Client: The target is a bacterial protein containing a cyclic nucleotide-binding domain: MSFWRKDHNGADWLGEVAFFEGFTPEDLQRVVALSSEVSANAGTIIIDQGDAGADCFVIVEGTAGVFINGEFVTSLSSGTMVGEMALVDHRPRTATVMAETEMKMLRFHARQFRRLLDEMPKASERVMTLLHDRLTKDG

The starting design is a 69-residue minibinder: SEEYKRRIEIPESPFSLRDYARRYVRVAGFFAGEDSDEEPPEEDVDRALAAIKSLSDKRRVEFLAHAAI

A model of the two together, with the target as the first chain:
């Protein structure tokens, strides 16, 4: 099911998402092939504390709340990736991510995410830029 | 609107701030093409920890949230 069917060539709408800025149409088609489109209503648990980390997400639309031991920590907005660290170091989730609003996301299962990174150095560079921005970003 | 105060508290975590800094360095190294199975150099962890401590409270909470997921 596609949430953004009004765009021609199904993948063009991803170019408007901050995470995918600068990706070519061919890049975006590969991203679609390696991901799943997910929508969630407010209150849906997207990542649950204690679970093995099997996937990560790019938030396309909406916001999510982060909880640790049931306590609210902060909100995460569209254009960012969540849950990618556990795919690298294989640690269980130590926080819960729950939809605050209706959300649209791209989900990457661990093996497909690694294929994306291996086949598309631009994706690795984008994640690295995102990680760096978390420590040095101005508004 | 005299005083609205919203304290931003970071829930107690089983991991120290330095543990989260180490995770960050390892993960960032992976995306930079480094071997993620090796312990990151302590000097890199020191730099990451210093950067985390220099963030505003709001930004530091956001960083820790990502690192806890």
């Amino acid at each position: 099911m596609s949430f953004w069917r009004k765009d021609h060539n199904g993948a063009d709408w991803l170019g408007e998402v901050a995470f995918f800025e600068g990706f070519t149409p061919e890049d975006l088609q590969r991203v679609v092939a390696l991901s799943s489109e997910v929508s969630a209503n407010a209150g849906t648990i997207i990542i649950d504390q204690g679970d093995a980390g099997a996937d990560c997400f790019v938030i396309v639309e909406g916001t999510a709340g982060v909880f640790i031991n049931g306590e609210f920590v902060t909100s995460l907005s569209s254009g960012t990736m969540v849950g990618e660290m556990a795919l690298v170091d294989h640690r269980p989730r130590t926080a819960t991510v729950m939809a605050e609003t209706e959300m649209k996301m791209l989900r990457f299962h661990a093996r497909q995410f690694r294929r994306l990174l291996d086949e598309m150095p631009k994706a690795s560079e984008r994640v690295m830029t995102l990680l760096h921005d978390r420590l040095t970003k101005d508004g | 609107s005299e005083e609205y105060k919203r304290r931003i508290e970071i829930p107690e975590s089983p991991f120290s701030l330095r543990d989260y800094a180490r995770r960050y360095v390892r993960v960032a190294g992976f995306f930079a093409g480094e071997d993620s199975d090796e312990e990151p150099p302590e000097e890199d962890v020191d730099r990451a920890l210093a950067a985390i401590k220099s963030l505003s409270d709001k930004r530091r909470v956001e960083f820790l949230a990502h690192a806890a997921i």

Where does it sit?

Consultant: All structures and outcomes here are computed; none comes from an experiment. The site spans target strands bearing Val66, Ile68 and Val73, a loop bearing Thr94, and helices bearing Met85, Val88, Leu131 and Leu135. Each mutant is compared with the parent, the best design so far.

Client: What does p.Glu12Tyr/p.Ile52Leu/p.Arg59Gln/p.His66Ser do?

Consultant: Predicted binding is much weaker, with no reliable pose. In the parent's fourth helix, His66 lies against target Leu76 and hydrogen-bonds to target Arg134, while Arg59 bonds to target backbone. Serine may be too short to replace histidine, but the mutations cannot be separated.

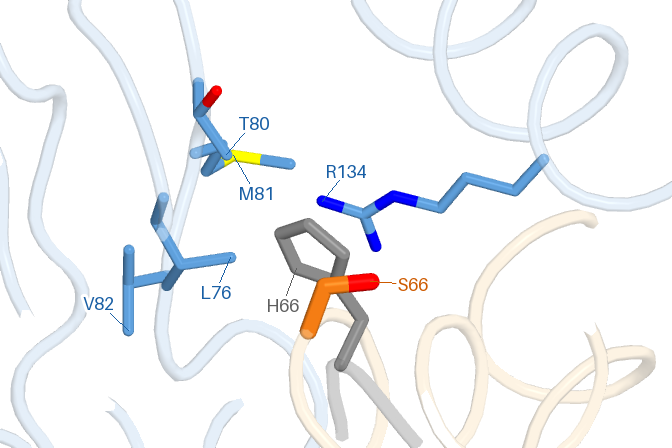
The p.His66Ser site near target Leu76 and Arg134, with the old side chain gray, the new one orange and target residues blue. Throughout, dashed lines are the polar contacts of just the one model drawn; some don't hold up in repeat predictions, and the text doesn't count them.

Client: And p.Leu55Gln, in a binder loop?

Consultant: The calculation disfavors it. Like leucine, glutamine touches target Leu135, and it adds hydrogen bonds to the target backbone from Arg134 to Thr136. These may not repay the cost of putting a polar group in a greasy patch.

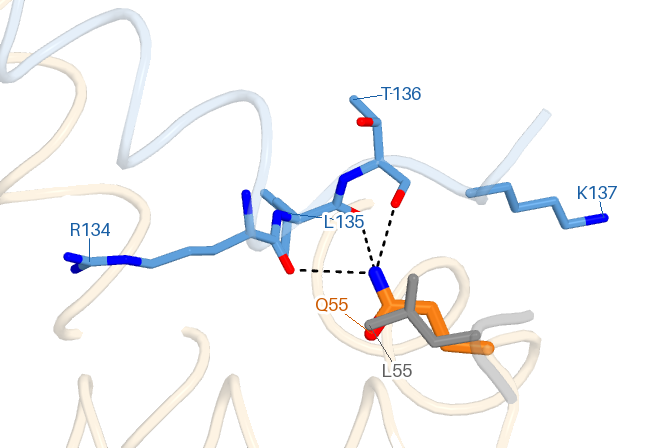
The p.Leu55Gln mutation beside target Arg134, Leu135 and Thr136.

Client: How about p.Pro11Ala/p.Tyr24Asn/p.Leu55Phe/p.Glu62Arg?

Consultant: The modelled interaction gets weaker. Tyr24, in the binder's second helix, covers target Leu131 and Leu135 and bonds to the Leu131 backbone; asparagine only grazes the surface. Ala11 also loses most of proline's strand contact, while Phe55 still reaches target Leu135. Lost packing is a plausible cause.

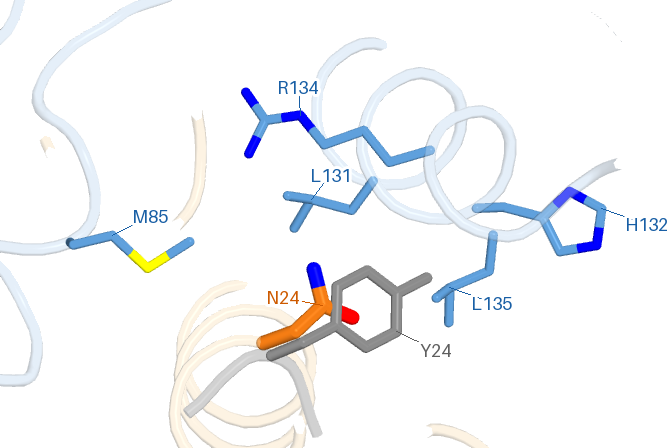
The p.Tyr24Asn mutation near target Leu131 and Leu135.

Client: What happens with p.Arg6Pro/p.Ala32Lys/p.Ala48Leu/p.Phe63His?

Consultant: It is strongly disfavored by the calculation. Leu48 gains contact with target Leu135, but His63 loses phenylalanine's contact with target Arg134. Pro6 could also distort the first helix, so the blame remains shared.

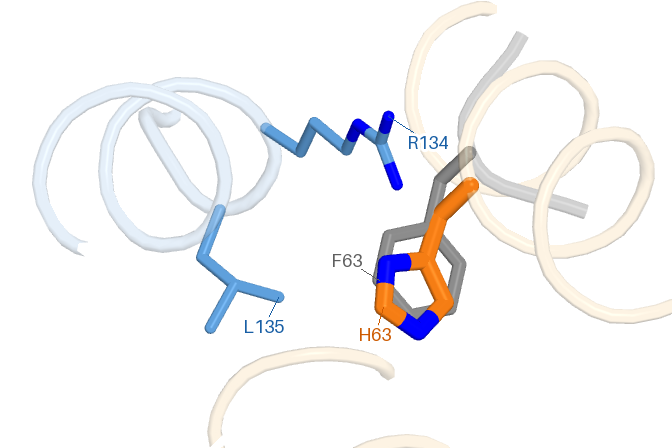
The p.Phe63His mutation beside target Arg134 and Leu135.

Client: What about p.Asp35Ser?

Consultant: Predicted binding is essentially unchanged, and the parent stays. Neither side chain at this loop position keeps contact with the target, so the charge appears dispensable.

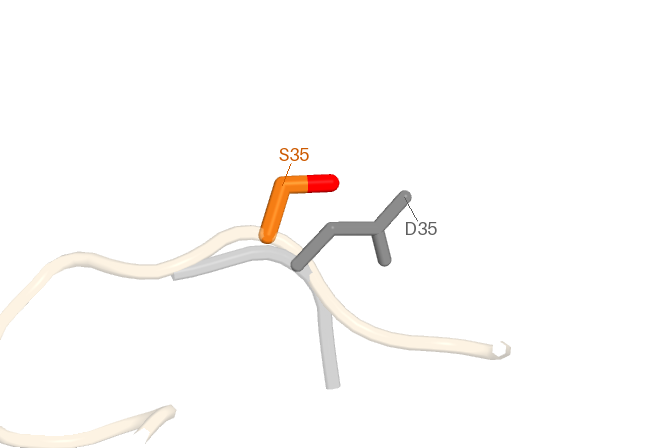
The p.Asp35Ser site, with no target residue near enough to draw.

Client: How does p.Phe31Glu/p.Glu62Asp/p.Phe63Ala/p.Ala65Pro fare?

Consultant: The modelled interaction gets far weaker, and the pose is uncertain. The parent's Phe31 fills a hydrophobic pocket of target Val88, Phe113, Leu117, Val127, Met128 and Leu131. Burying a carboxylate there should be costly, though removing the Phe63 ring or putting proline into the fourth helix could also hurt.

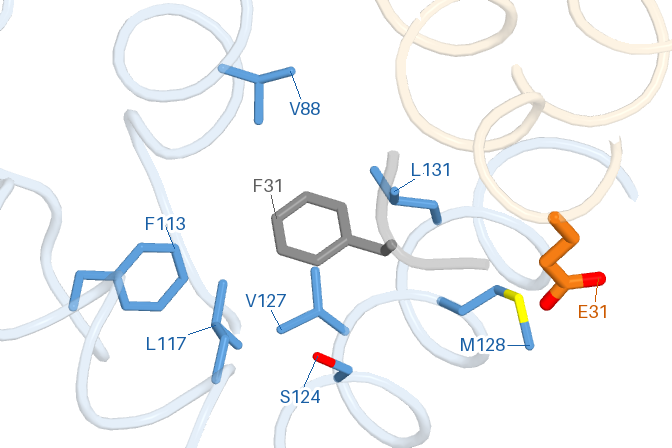
The p.Phe31Glu mutation, laid onto the parent's pose, among target Val88, Phe113, Leu117 and Leu131.

Client: And p.Ala51Leu, in the third helix?

Consultant: The calculation has no real preference, so alanine stays. Both residues touch target Leu135, and the extra bulk finds no new partner.

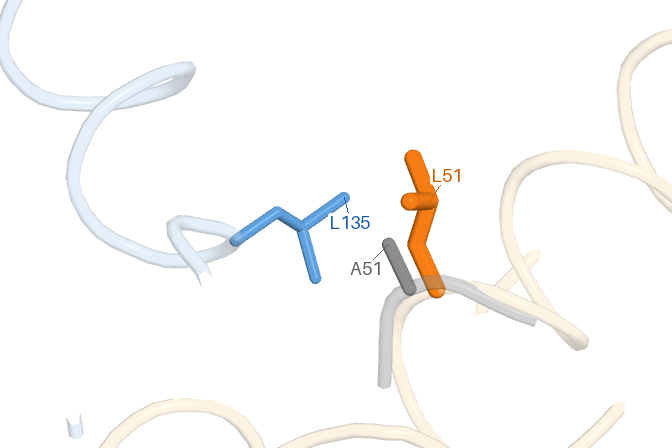
The p.Ala51Leu mutation next to target Leu135.

Client: What does p.Val27Leu do?

Consultant: Predicted binding is weaker. Leucine keeps valine's contacts with target Met85 and Val88 and also reaches target Glu84 and Leu131. However, binder Phe31 loses touch with Val88, suggesting that the longer side chain disturbs its neighbor's fit.

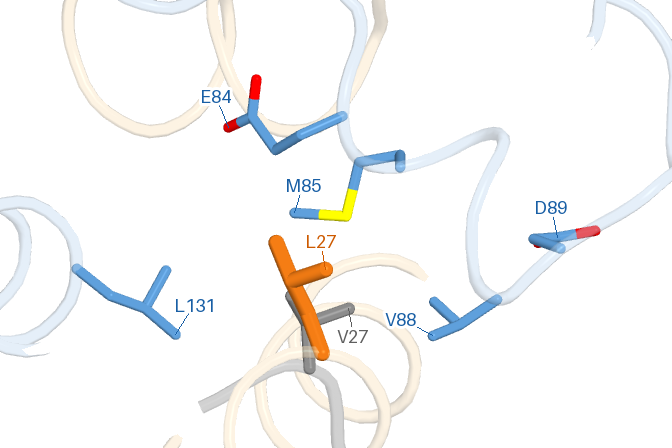
The p.Val27Leu mutation among target Glu84, Met85, Val88 and Leu131.

Client: How about p.Ile69Tyr, at the binder's C-terminus?

Consultant: The calculation heavily disfavors it and gives no trustworthy pose. Isoleucine nestles among target Ile47, Val66 and Val97. That aliphatic recess probably cannot accommodate a long aromatic side chain tipped with a hydroxyl.

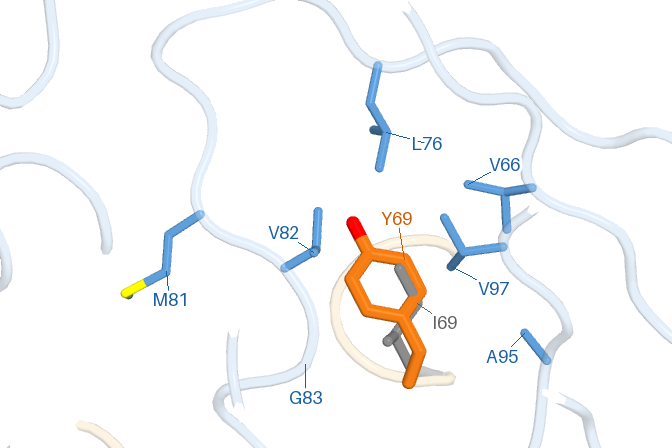
The p.Ile69Tyr mutation near target Val66, Ala95 and Val97.

Client: What about p.Arg6Tyr/p.Phe15Leu/p.Ala28Pro/p.Phe31Tyr?

Consultant: Predicted binding is far weaker, without a dependable pose. Tyr31 would bring a hydroxyl into the hydrophobic pocket, Pro28 could kink the helix that presents it, and Leu15 removes a ring resting on target Thr94. Any of these could contribute.

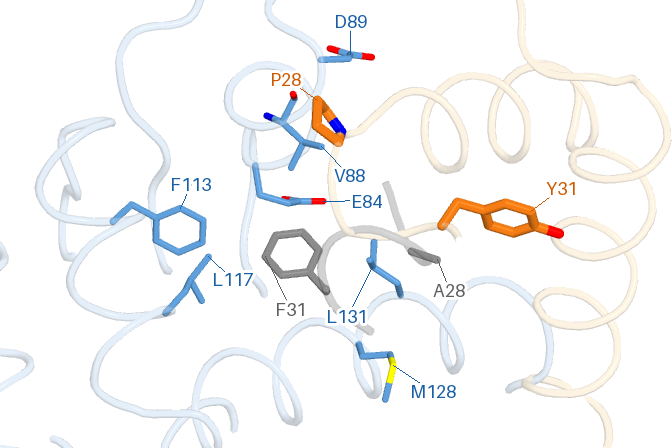
The p.Phe31Tyr and p.Ala28Pro mutations, laid onto the parent's pose, near target Val88, Phe113 and Leu131.

Client: And p.Pro14Val, in the first helix?

Consultant: The modelled interaction gets stronger, and this mutant becomes the parent. Proline makes no lasting target contact, whereas valine rests on target Thr94. Binder Arg7 also gains target Phe72, and binder Ile10 gains target Ile68 and Val73. Valine supplies a branched nonpolar surface and restores a backbone NH, which may help the helix settle against the strands.

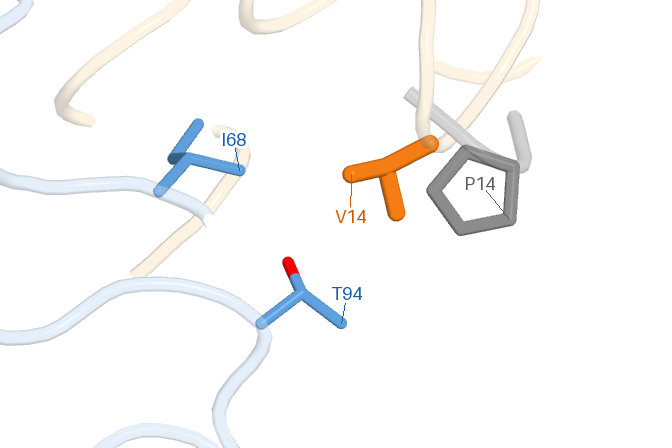
The p.Pro14Val mutation beside target Ile68 and Thr94.

Client: What happens with p.Ser13Tyr/p.Tyr24Val/p.Ala51Trp/p.Arg59Glu?

Consultant: Predicted binding is much weaker, and the binder cannot be placed reliably. Val24 removes the ring covering target Leu131 and Leu135, while Trp51 may crowd that patch. Glu59 cannot keep arginine's salt bridge to target Asp138, but no single effect is isolated.

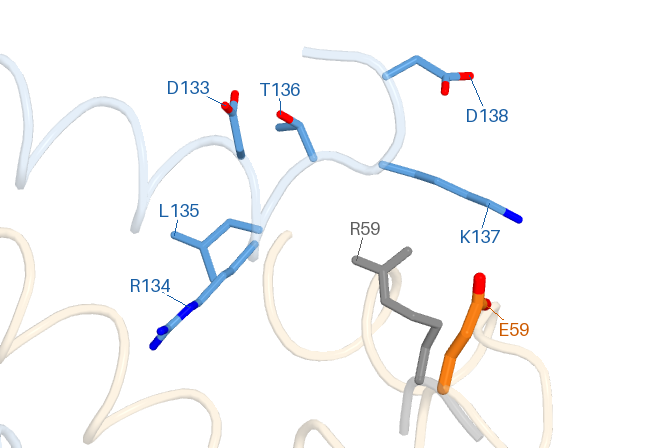
The p.Arg59Glu mutation near target Lys137 and Asp138.

Client: How does p.Ser13Thr fare?

Consultant: It is sharply disfavored by the calculation. Serine only brushes target Asn69, and threonine makes no sustained contact. Binder Arg7, Ile10 and Pro11 each lose a strand contact, so the first helix may shift, but the contacts hardly explain so large an effect.

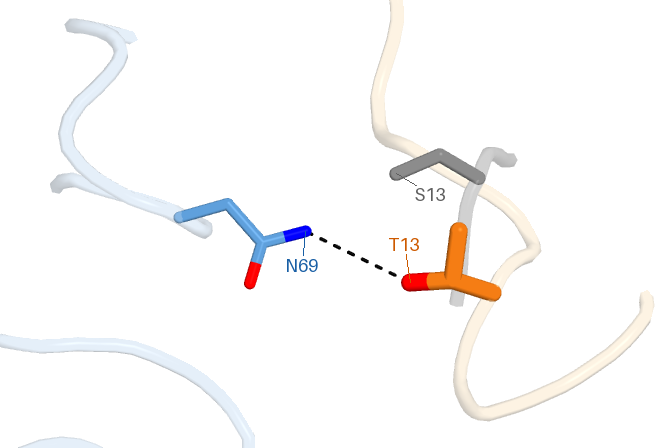
The p.Ser13Thr mutation near target Asn69.

Client: And p.Arg23Ser/p.Val27Tyr/p.Ala32Gly/p.Arg59Glu?

Consultant: The modelled interaction gets much weaker, with no credible pose. Ser23 gives up arginine's salt bridge to target Asp89 and probably its packing on target Met85. Tyr27 adds bulk where even leucine is disfavored, and Gly32 may loosen the helix. Their shares are unknown.

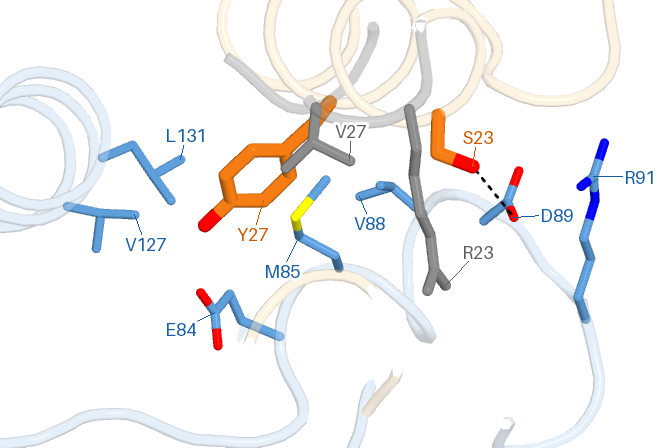
The p.Val27Tyr and p.Arg23Ser mutations near target Met85, Val88 and Asp89.

Client: What about p.Pro11Ala/p.Ser13Thr/p.Ser36Ala/p.Arg59Glu?

Consultant: Predicted binding is stronger, so all four mutations enter the parent. Thr13 now hydrogen-bonds to target Asn69, and binder Val14 gains target Ile68, although Ala11 packs less than proline. Glu59 trades the salt bridge to target Asp138 and its backbone bonds for contact with the oppositely charged target Lys137. Ala36, like serine, only skims target Val88.

Since threonine alone is strongly disfavored, context matters. Removing Pro11 may let the helix present Thr13 differently, but no mutant tests that pair by itself.

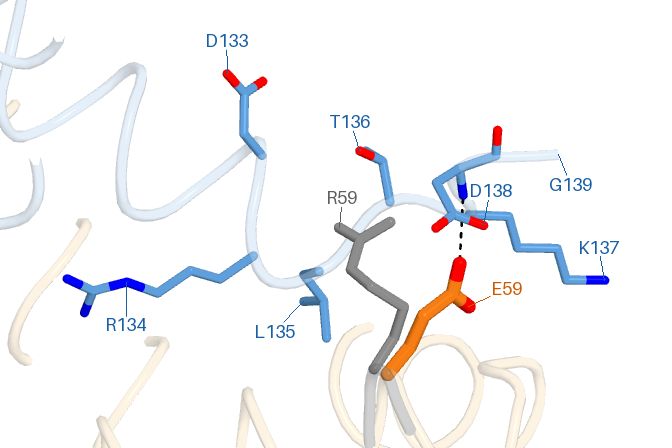
The p.Arg59Glu mutation beside target Lys137 and Asp138.

Client: And p.Glu59Asn?

Consultant: The modelled interaction stays about the same, and glutamate is kept. Asparagine still touches target Lys137 and adds a hydrogen bond to target Asp138, as does binder Ser56. Such bonds may gain little over bonds to water, and a negative charge appears unnecessary here.

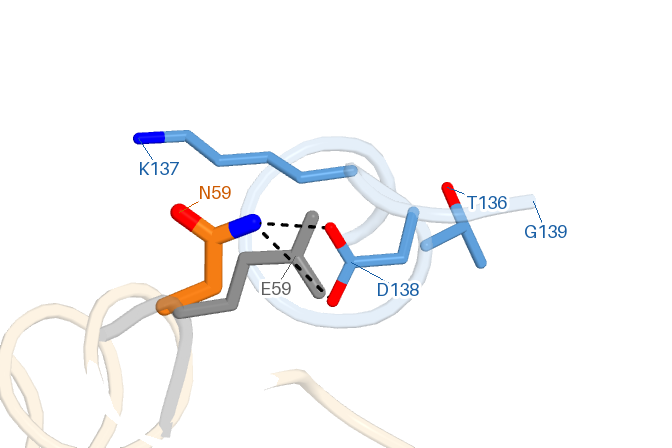
The p.Glu59Asn mutation beside target Lys137 and Asp138.

Client: Which design comes out best overall?

Consultant: The one carrying p.Pro11Ala/p.Ser13Thr/p.Pro14Val/p.Ser36Ala/p.Arg59Glu. Its predicted binding is much stronger than the starting design's, and its interface is modelled with confidence.

Its sequence is: SEEYKRRIEIAETVFSLRDYARRYVRVAGFFAGEDADEEPPEEDVDRALAAIKSLSDKERVEFLAHAAI

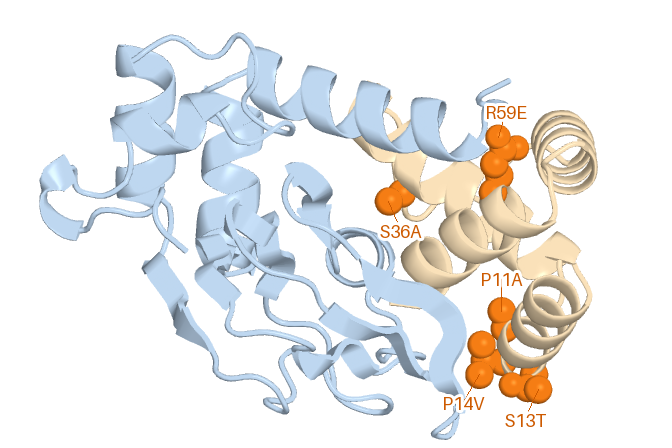
The final complex, with the target pale blue, the binder pale orange and the side chains that differ from the start as orange spheres.

Client: So what does this target want from a binder?

Consultant: The predictions favor closely fitted nonpolar side chains: Ile69 in the recess by target Val66 and Val97, compact Val27 against target Met85 and Val88, Leu55 on target Leu135, and Val14 against target Ile68 and Thr94. Single mutations support each choice.

They also favor keeping Phe31 in its hydrophobic pocket, Tyr24 and Phe63 around target Leu135, His66 at target Arg134, and Arg23 paired with target Asp89, though that evidence comes from contacts and combined mutations. Thr13 is favored only alongside its accompanying changes, while binder positions 35, 51 and 59 allow some variation.

The calculations argue against extra bulk at binder positions 27 and 69, a polar residue at 55 and, less certainly, polar groups in the Phe31 pocket or new prolines within helices. Added hydrogen bonds do not by themselves ensure stronger predicted binding.